# Editing a minibinder against a Rufibacter STAS/SEC14 protein

The target is a STAS/SEC14 domain-containing protein from Rufibacter.

Target sequence: MKLEYDPAKDVLMVEWPDFEEYAIPELHYTLDSIVEAVRSYDIKNLLIDARSAVIAVGQKEYDEIAGKFANNLLTTRLRKLARLITDSSIREAHVQSFKQNARFSFEVESFPTKEEALPWLERA

The starting design, a helical minibinder of 79 residues: SAREARERAEKRAELKGKLFVVVQAYLSMTPGERAEVRRQVLRLHRELPGYRPYVRDGETRRIYRTAQRLLAERLRELA

Modelled complex:
Amino acid sequence: MKLEYDPAKDVLMVEWPDFEEYAIPELHYTLDSIVEAVRSYDIKNLLIDARSAVIAVGQKEYDEIAGKFANNLLTTRLRKLARLITDSSIREAHVQSFKQNARFSFEVESFPTKEEALPWLERA
Amino acid sequence: SAREARERAEKRAELKGKLFVVVQAYLSMTPGERAEVRRQVLRLHRELPGYRPYVRDGETRRIYRTAQRLLAERLRELA
Repeated sequence: MKLEYDPAKDVLMVEWPDFEEYAIPELHYTLDSIVEAVRSYDIKNLLIDARSAVIAVGQKEYDEIAGKFANNLLTTRLRKLARLITDSSIREAHVQSFKQNARFSFEVESFPTKEEALPWLERA
Repeated sequence: SAREARERAEKRAELKGKLFVVVQAYLSMTPGERAEVRRQVLRLHRELPGYRPYVRDGETRRIYRTAQRLLAERLRELA
């Protein structure tokens, strides 16, 4: 898992992991490590690059694992989460992001590129 | 003052960045890198007192205390 941190912008940048059934414990460890970094370094902005992630588990299992990750972020002082996803997925994600924002203490948005996400993350 | 608050924020960001770099180096080090990582950890640990004048709010205090704990732990493990 590759982590990059920009302290001037307070942005932690990560690649979303592949979700494979034979590696679920390692997947939980990876996601927990991201949450721990956000918590320990008091990071305010998280950029997740999901454009290349392979999801090889069922939708229900994916939602449970990703949902636990999102809920664990509620124990941090995170303000914004940007997801990089494909163009077709972005149209659907706008609807889901609205629903997720109503549930979370941090803002969530989706973008096709890092260049589009960074200005949004930098807005107070 | 606004100048003092900006300086504290800059020092906080500086410490967060240095702490991230050092801890990530520790987590990813190979056996051949151990001595260099130990020097990086020790150097930042020795720099910590220089941040003390900026520990004037909860955000900065959290990072300062985290750095104290994490760097001390890494030095013991690298001894």

The site on the target spans strand residues Leu3, Glu4, Tyr5, Asp10 and Leu12, helix residues Ser40 and Tyr41, and loop residues Pro7, Asp42, Ile43, Lys44 and Arg77. Every structure and outcome here is computed, and none has been checked by experiment.

Each candidate makes one edit to the baseline, the best binder so far.

## Pro49 to Glu

Q: Is it true that Pro49 to Glu would leave binding unaffected?

A: No, predicted binding drops sharply, so Pro49 stays. This helix 2 residue has no steady contact with the target, yet the candidate cannot be placed on the site with confidence. The contacts do not explain this; proline's restricted backbone may help shape the binder.

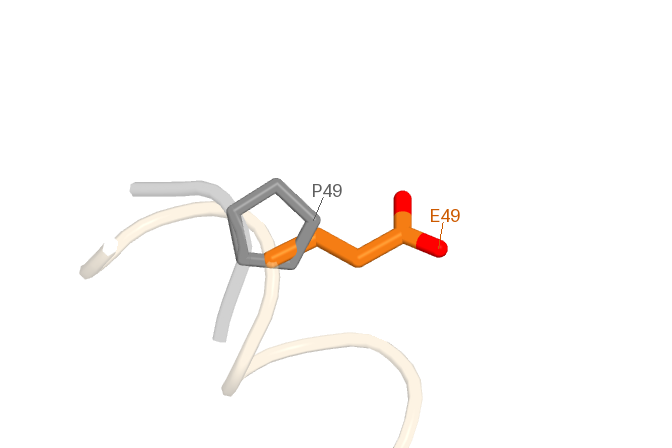
Pro49 to Glu, with the old side chain gray and the new one orange; target residues, blue in these close-ups, are too distant to appear. Each close-up shows one of several predicted models, with close polar atoms joined by dashes; only those that persist from model to model count as bonds in the text.

## Arg62 to Tyr

Q: With Arg62 to Tyr, does the binder become less sticky toward the target?

A: Yes, it is predicted to be far less sticky, and the edit is dropped. Arg62, on helix 3, forms a salt bridge with target Asp42 and rests against target Arg77 despite their like charges. Neutral tyrosine cannot form that bridge, which may be why no reliable binding mode emerges.

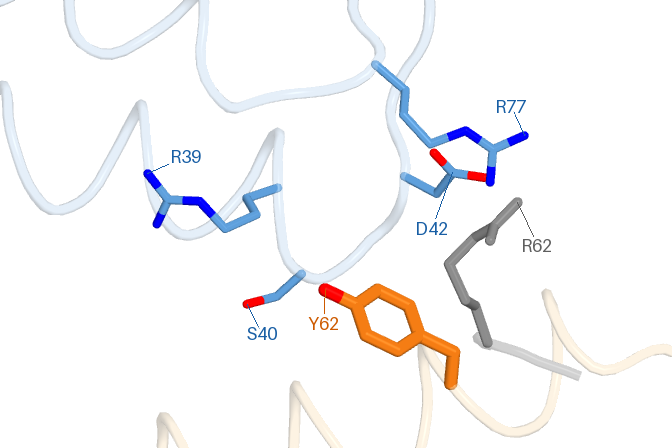
Arg62 to Tyr, with target Arg39, Ser40, Asp42 and Arg77.

## Lys16 to Gln

Q: If Lys16 to Gln were the only difference from the baseline, would binding remain the same?

A: No, computed binding decreases greatly, so lysine remains. From helix 1, Lys16 lies against target Tyr5, pairs with target Asp10 and hydrogen-bonds to the backbone of target Tyr41 and Asp42. With glutamine the binder's placement becomes uncertain. An amide can donate hydrogen bonds, but it is uncharged and has less reach.

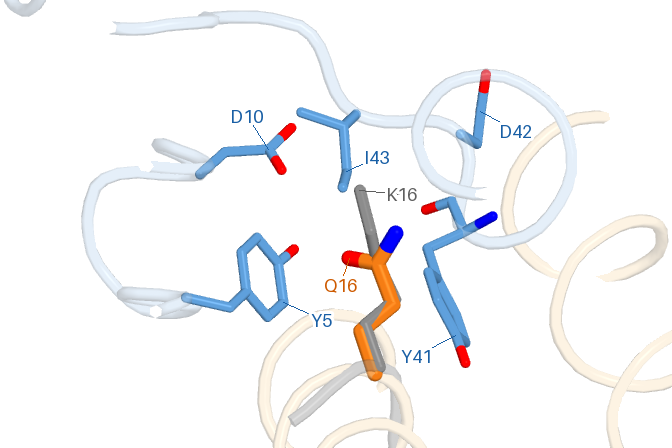
Lys16 to Gln, with target Tyr5, Asp10, Tyr41, Asp42 and Ile43.

## Gln68 to Glu

Q: Would Gln68 to Glu leave binding unaffected?

A: No, modelled binding drops, and the baseline stands. Neither residue at this helix 3 position makes lasting contact with the target, so the contacts offer no explanation. The added negative charge might act indirectly.

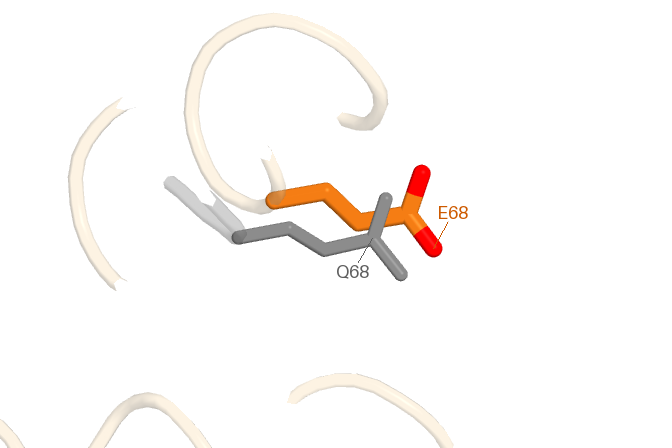
Gln68 to Glu, with no target residue near enough to draw.

## Leu19 to Ala

Q: Can you tell whether Leu19 to Ala makes the binder less sticky?

A: It does, by a wide predicted margin, so leucine is kept. Leu19, on helix 1, leans on target Tyr41, whereas the alanine candidate finds no dependable position. A lone methyl group probably covers too little of the aromatic ring.

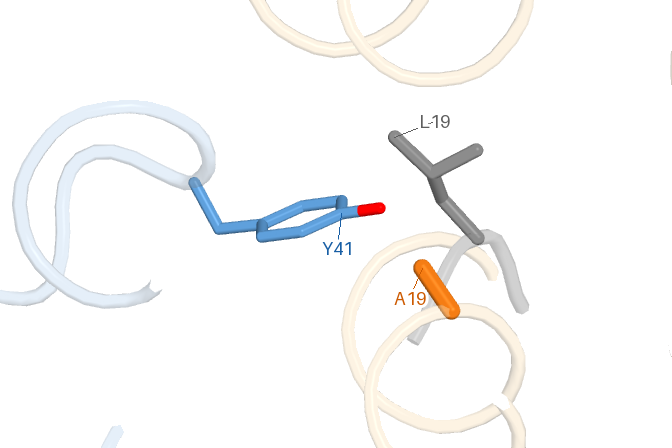
Leu19 to Ala, beside target Tyr41.

## Val23 to Met

Q: If Val23 to Met were the only change, would binding remain the same?

A: No, predicted binding increases, and this candidate becomes the baseline. Val23, a helical turn beyond Leu19, only grazes target Tyr41, while methionine settles against it. The longer, flexible nonpolar chain seems to close a gap that valine cannot span.

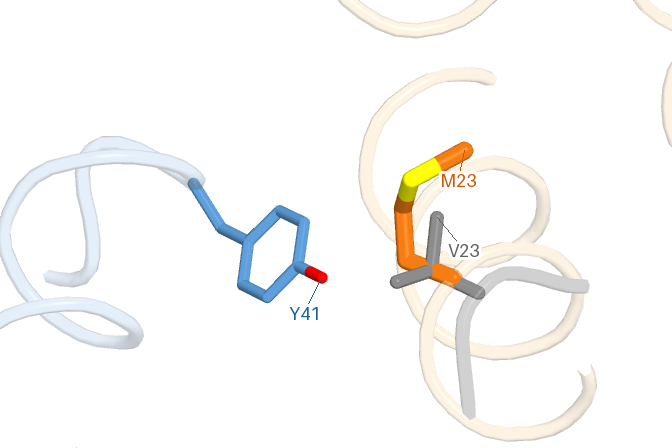
Val23 to Met, beside target Tyr41.

## Lys16 to Ile

Q: Is it true that Lys16 to Ile would leave binding unaffected?

A: No, computed binding falls far below the Met23 baseline, which stands. There, Lys16 still meets target Tyr5, Asp10 and the Asp42 backbone. Isoleucine is hydrophobic and could in principle suit a tyrosine ring, but no convincing complex forms. Its side chain offers neither a salt bridge nor a hydrogen bond, which suggests that lysine's tip matters.

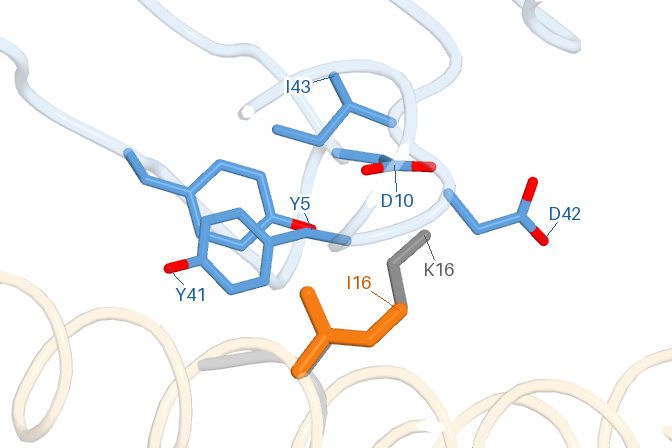
Lys16 to Ile, with target Tyr5, Asp10, Tyr41, Asp42 and Ile43.

## Gln24 to Asn

Q: With Gln24 to Asn, does the binder become less sticky?

A: Yes, much less sticky in the prediction, so glutamine stays. Gln24, on helix 1, brushes target Leu3 and Tyr41. Asparagine, one carbon shorter, brushes only Leu3, while binder Ile63 gains contact with target Asp42. Such small shifts do not account for so large a loss.

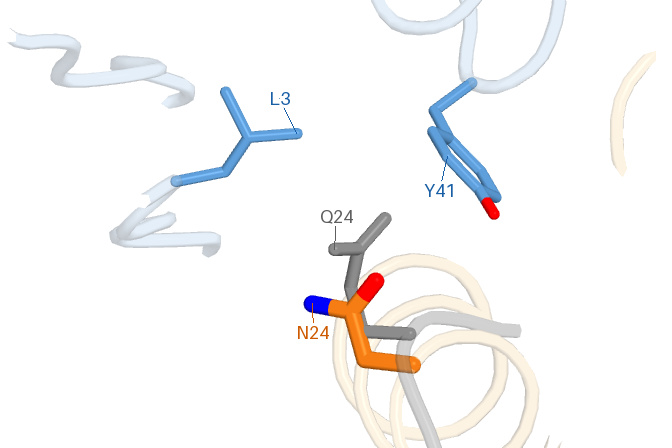
Gln24 to Asn, with target Leu3 and Tyr41.

## Gln24 to Val

Q: If Gln24 to Val were the only difference, would binding remain the same?

A: No, modelled binding decreases steeply, and the edit is discarded. Glutamine's light touch on target Leu3 and Tyr41 gives way to an uncertain arrangement of the complex. Valine and asparagine are both shorter than glutamine and less inclined to form helices, so reach or helix stability could be involved.

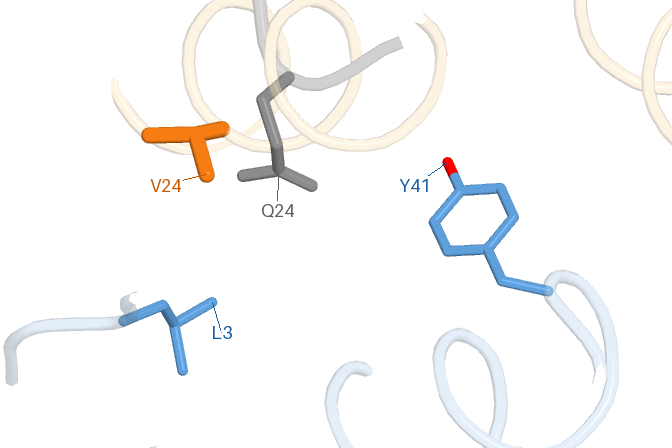
Gln24 to Val, with target Leu3 and Tyr41.

## Glu7 to Arg

Q: Is it true that Glu7 to Arg would leave binding unaffected?

A: Yes, predicted binding is essentially unaffected, and the baseline keeps Glu7. Early in helix 1, neither side chain steadily engages the target, which plausibly lets this position tolerate a charge reversal.

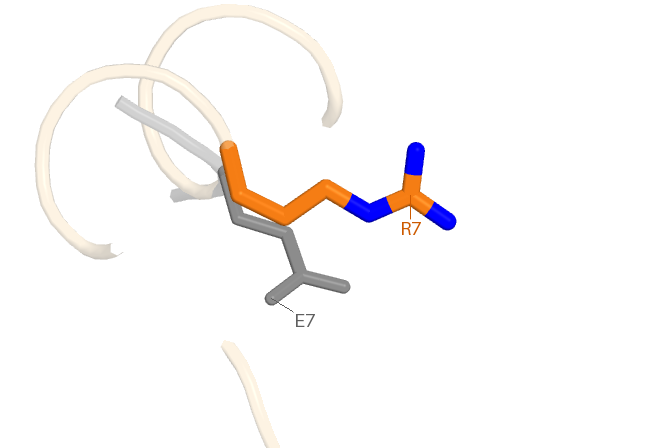
Glu7 to Arg, with no target residue near enough to draw.

## Arg62 to Lys

Q: Can you tell whether Arg62 to Lys makes the binder less sticky?

A: It is computed to be less sticky, so arginine remains. Lysine touches target Asp42, as binder Ile63 now does too, but it loses arginine's salt bridge to Asp42 and its contact with target Arg77. Positive charge alone appears insufficient: arginine's longer reach and flat guanidinium group probably let it serve both partners.

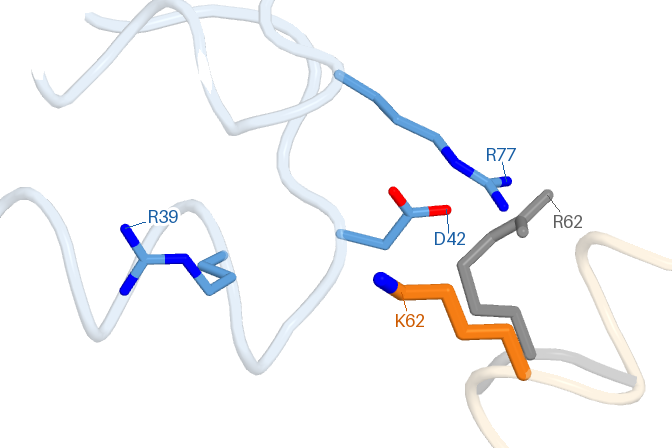
Arg62 to Lys, with target Arg39, Asp42 and Arg77.

## Ile63 to Leu

Q: If Ile63 to Leu were the only change, would binding remain the same?

A: No, it is expected to decrease greatly, and isoleucine is retained. Ile63, on helix 3, sits against target Tyr41; with leucine, the binder has no well-defined seat. The two residues are isomers that branch at different carbons, so shape seems to matter here beyond hydrophobicity.

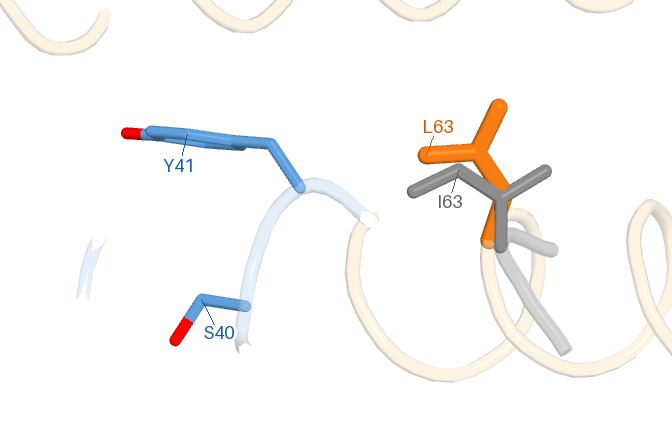
Ile63 to Leu, with target Ser40 and Tyr41.

## Glu59 to Lys

Q: Would Glu59 to Lys leave binding unaffected?

A: No, predicted binding drops heavily, and the baseline holds. Glu59, on helix 3, forms a salt bridge with target Lys44, though it also lies near the like-charged target Asp42. Lysine holds on to neither, and binder Lys16 is no longer close to target Lys44. The lost bridge apparently outweighs any relief from repulsion.

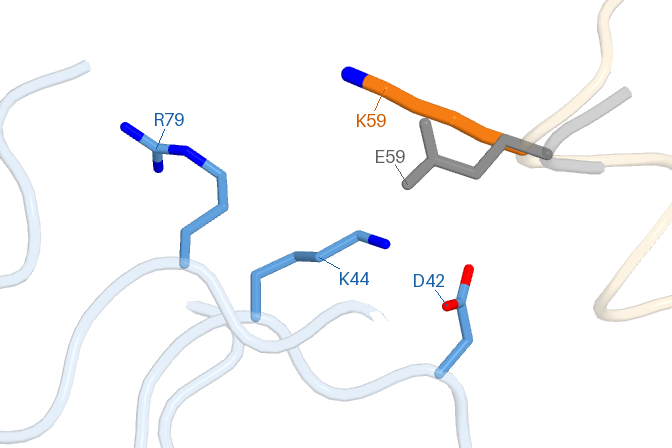
Glu59 to Lys, with target Asp42, Lys44 and Arg79.

## Thr66 to Phe

Q: With Thr66 to Phe, does the binder become less sticky?

A: No, it is predicted to become stickier, and Phe66 joins Met23 in the baseline. Thr66, on helix 3, scarcely reaches target Ser40, whereas phenylalanine lies against both Ser40 and Tyr41. Elsewhere, binder Phe20 gains contact with target Glu4, while binder Leu19 and Met23 lose their packing against target Tyr41. The large ring seems to take over part of the job of covering that tyrosine.

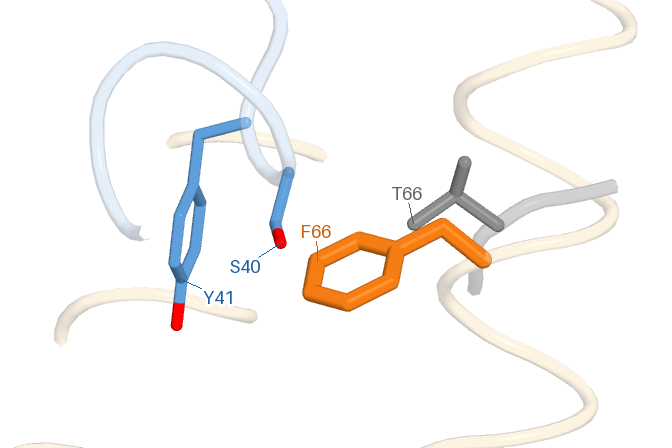
Thr66 to Phe, with target Ser40 and Tyr41.

## Lys16 to Arg

Q: If Lys16 to Arg were the only difference from this baseline, would binding remain the same?

A: No, computed binding decreases sharply, so Lys16 stays. Lysine engages target Tyr5, Asp10 and the backbone of target Tyr41 and Asp42. Arginine keeps the charge, yet yields no trustworthy placement. Taken with glutamine and isoleucine, this suggests that the spot needs a compact positive tip on a slender chain.

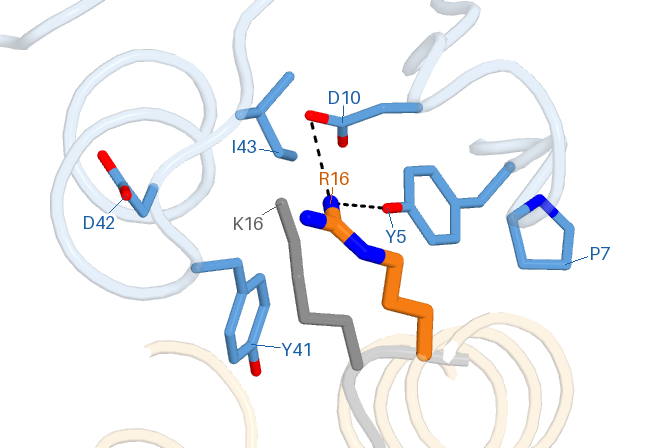
Lys16 to Arg, with target Tyr5, Pro7, Asp10, Tyr41, Asp42 and Ile43.

## Arg62 to His

Q: Is it true that Arg62 to His would leave binding unaffected?

A: No, modelled binding drops a long way, and the edit is set aside. Arginine's contacts with target Asp42 and Arg77 give way to a poorly determined complex. Histidine is short and mostly neutral at physiological pH, so like tyrosine and lysine it probably cannot reproduce arginine's salt bridge.

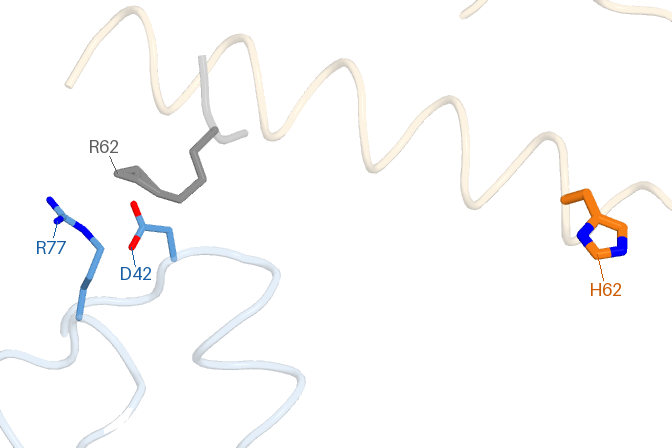
Arg62 to His, with target Asp42 and Arg77.

## Phe20 to Tyr

Q: Can you tell whether Phe20 to Tyr makes the binder less sticky?

A: It is predicted to be far less sticky, so phenylalanine remains. Phe20, on helix 1, nestles among target Leu3, Glu4, Tyr5, Leu12 and Tyr41. Tyrosine adds only a hydroxyl, but the binder's position becomes doubtful. This largely nonpolar pocket may lack either room or a hydrogen-bond partner for that group.

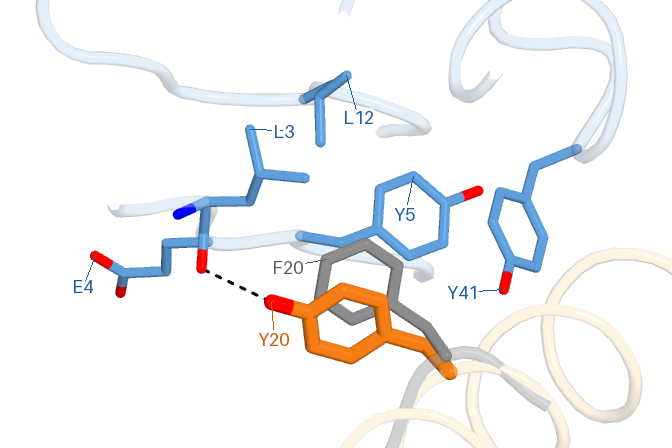
Phe20 to Tyr, with target Leu3, Glu4, Tyr5, Leu12 and Tyr41.

## The resulting design

The best design overall carries Val23 to Met and Thr66 to Phe. It is predicted to bind far better than the starting design, and its interface is modelled with confidence.

Final sequence: SAREARERAEKRAELKGKLFVVMQAYLSMTPGERAEVRRQVLRLHRELPGYRPYVRDGETRRIYRFAQRLLAERLRELA

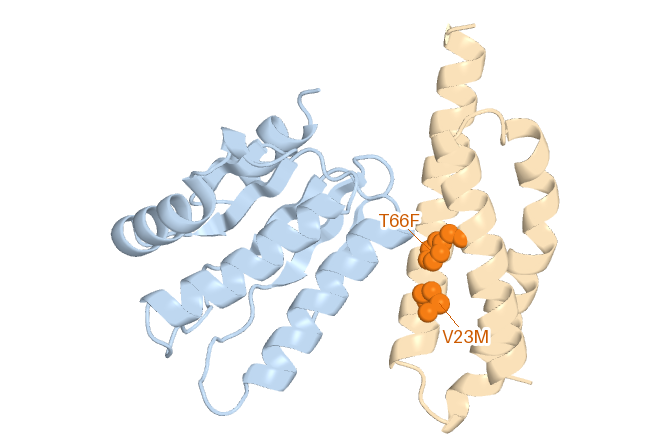
The whole final complex, with the target pale blue, the binder pale orange, and the edited side chains Met23 and Phe66 as orange spheres.

## What this target wants from a binder

The predictions favor a nonpolar cluster around target Tyr41, supplied by binder helices 1 and 3. It calls for phenylalanine at position 20, reaching into the pocket by the target's strands, isoleucine at 63, and a large ring such as phenylalanine at 66, over target Ser40 and Tyr41. Leucine is favored over alanine at binder position 19, and methionine over valine at 23, although both comparisons precede Phe66, with which those residues no longer rest on the tyrosine.

Around that cluster, the predictions favor charged side chains of particular shapes: binder Lys16 for target Asp10 and the nearby backbone, binder Arg62 for target Asp42, and binder Glu59 for target Lys44.

They disfavor removing or reversing those charges, and even the conservative-looking edits Lys16 to Arg, Arg62 to Lys, Ile63 to Leu and Phe20 to Tyr. Nor does scant contact make a binder position free to change: Glu7 tolerates arginine, but the predictions favor keeping Gln24, Pro49 and Gln68 over the replacements tried.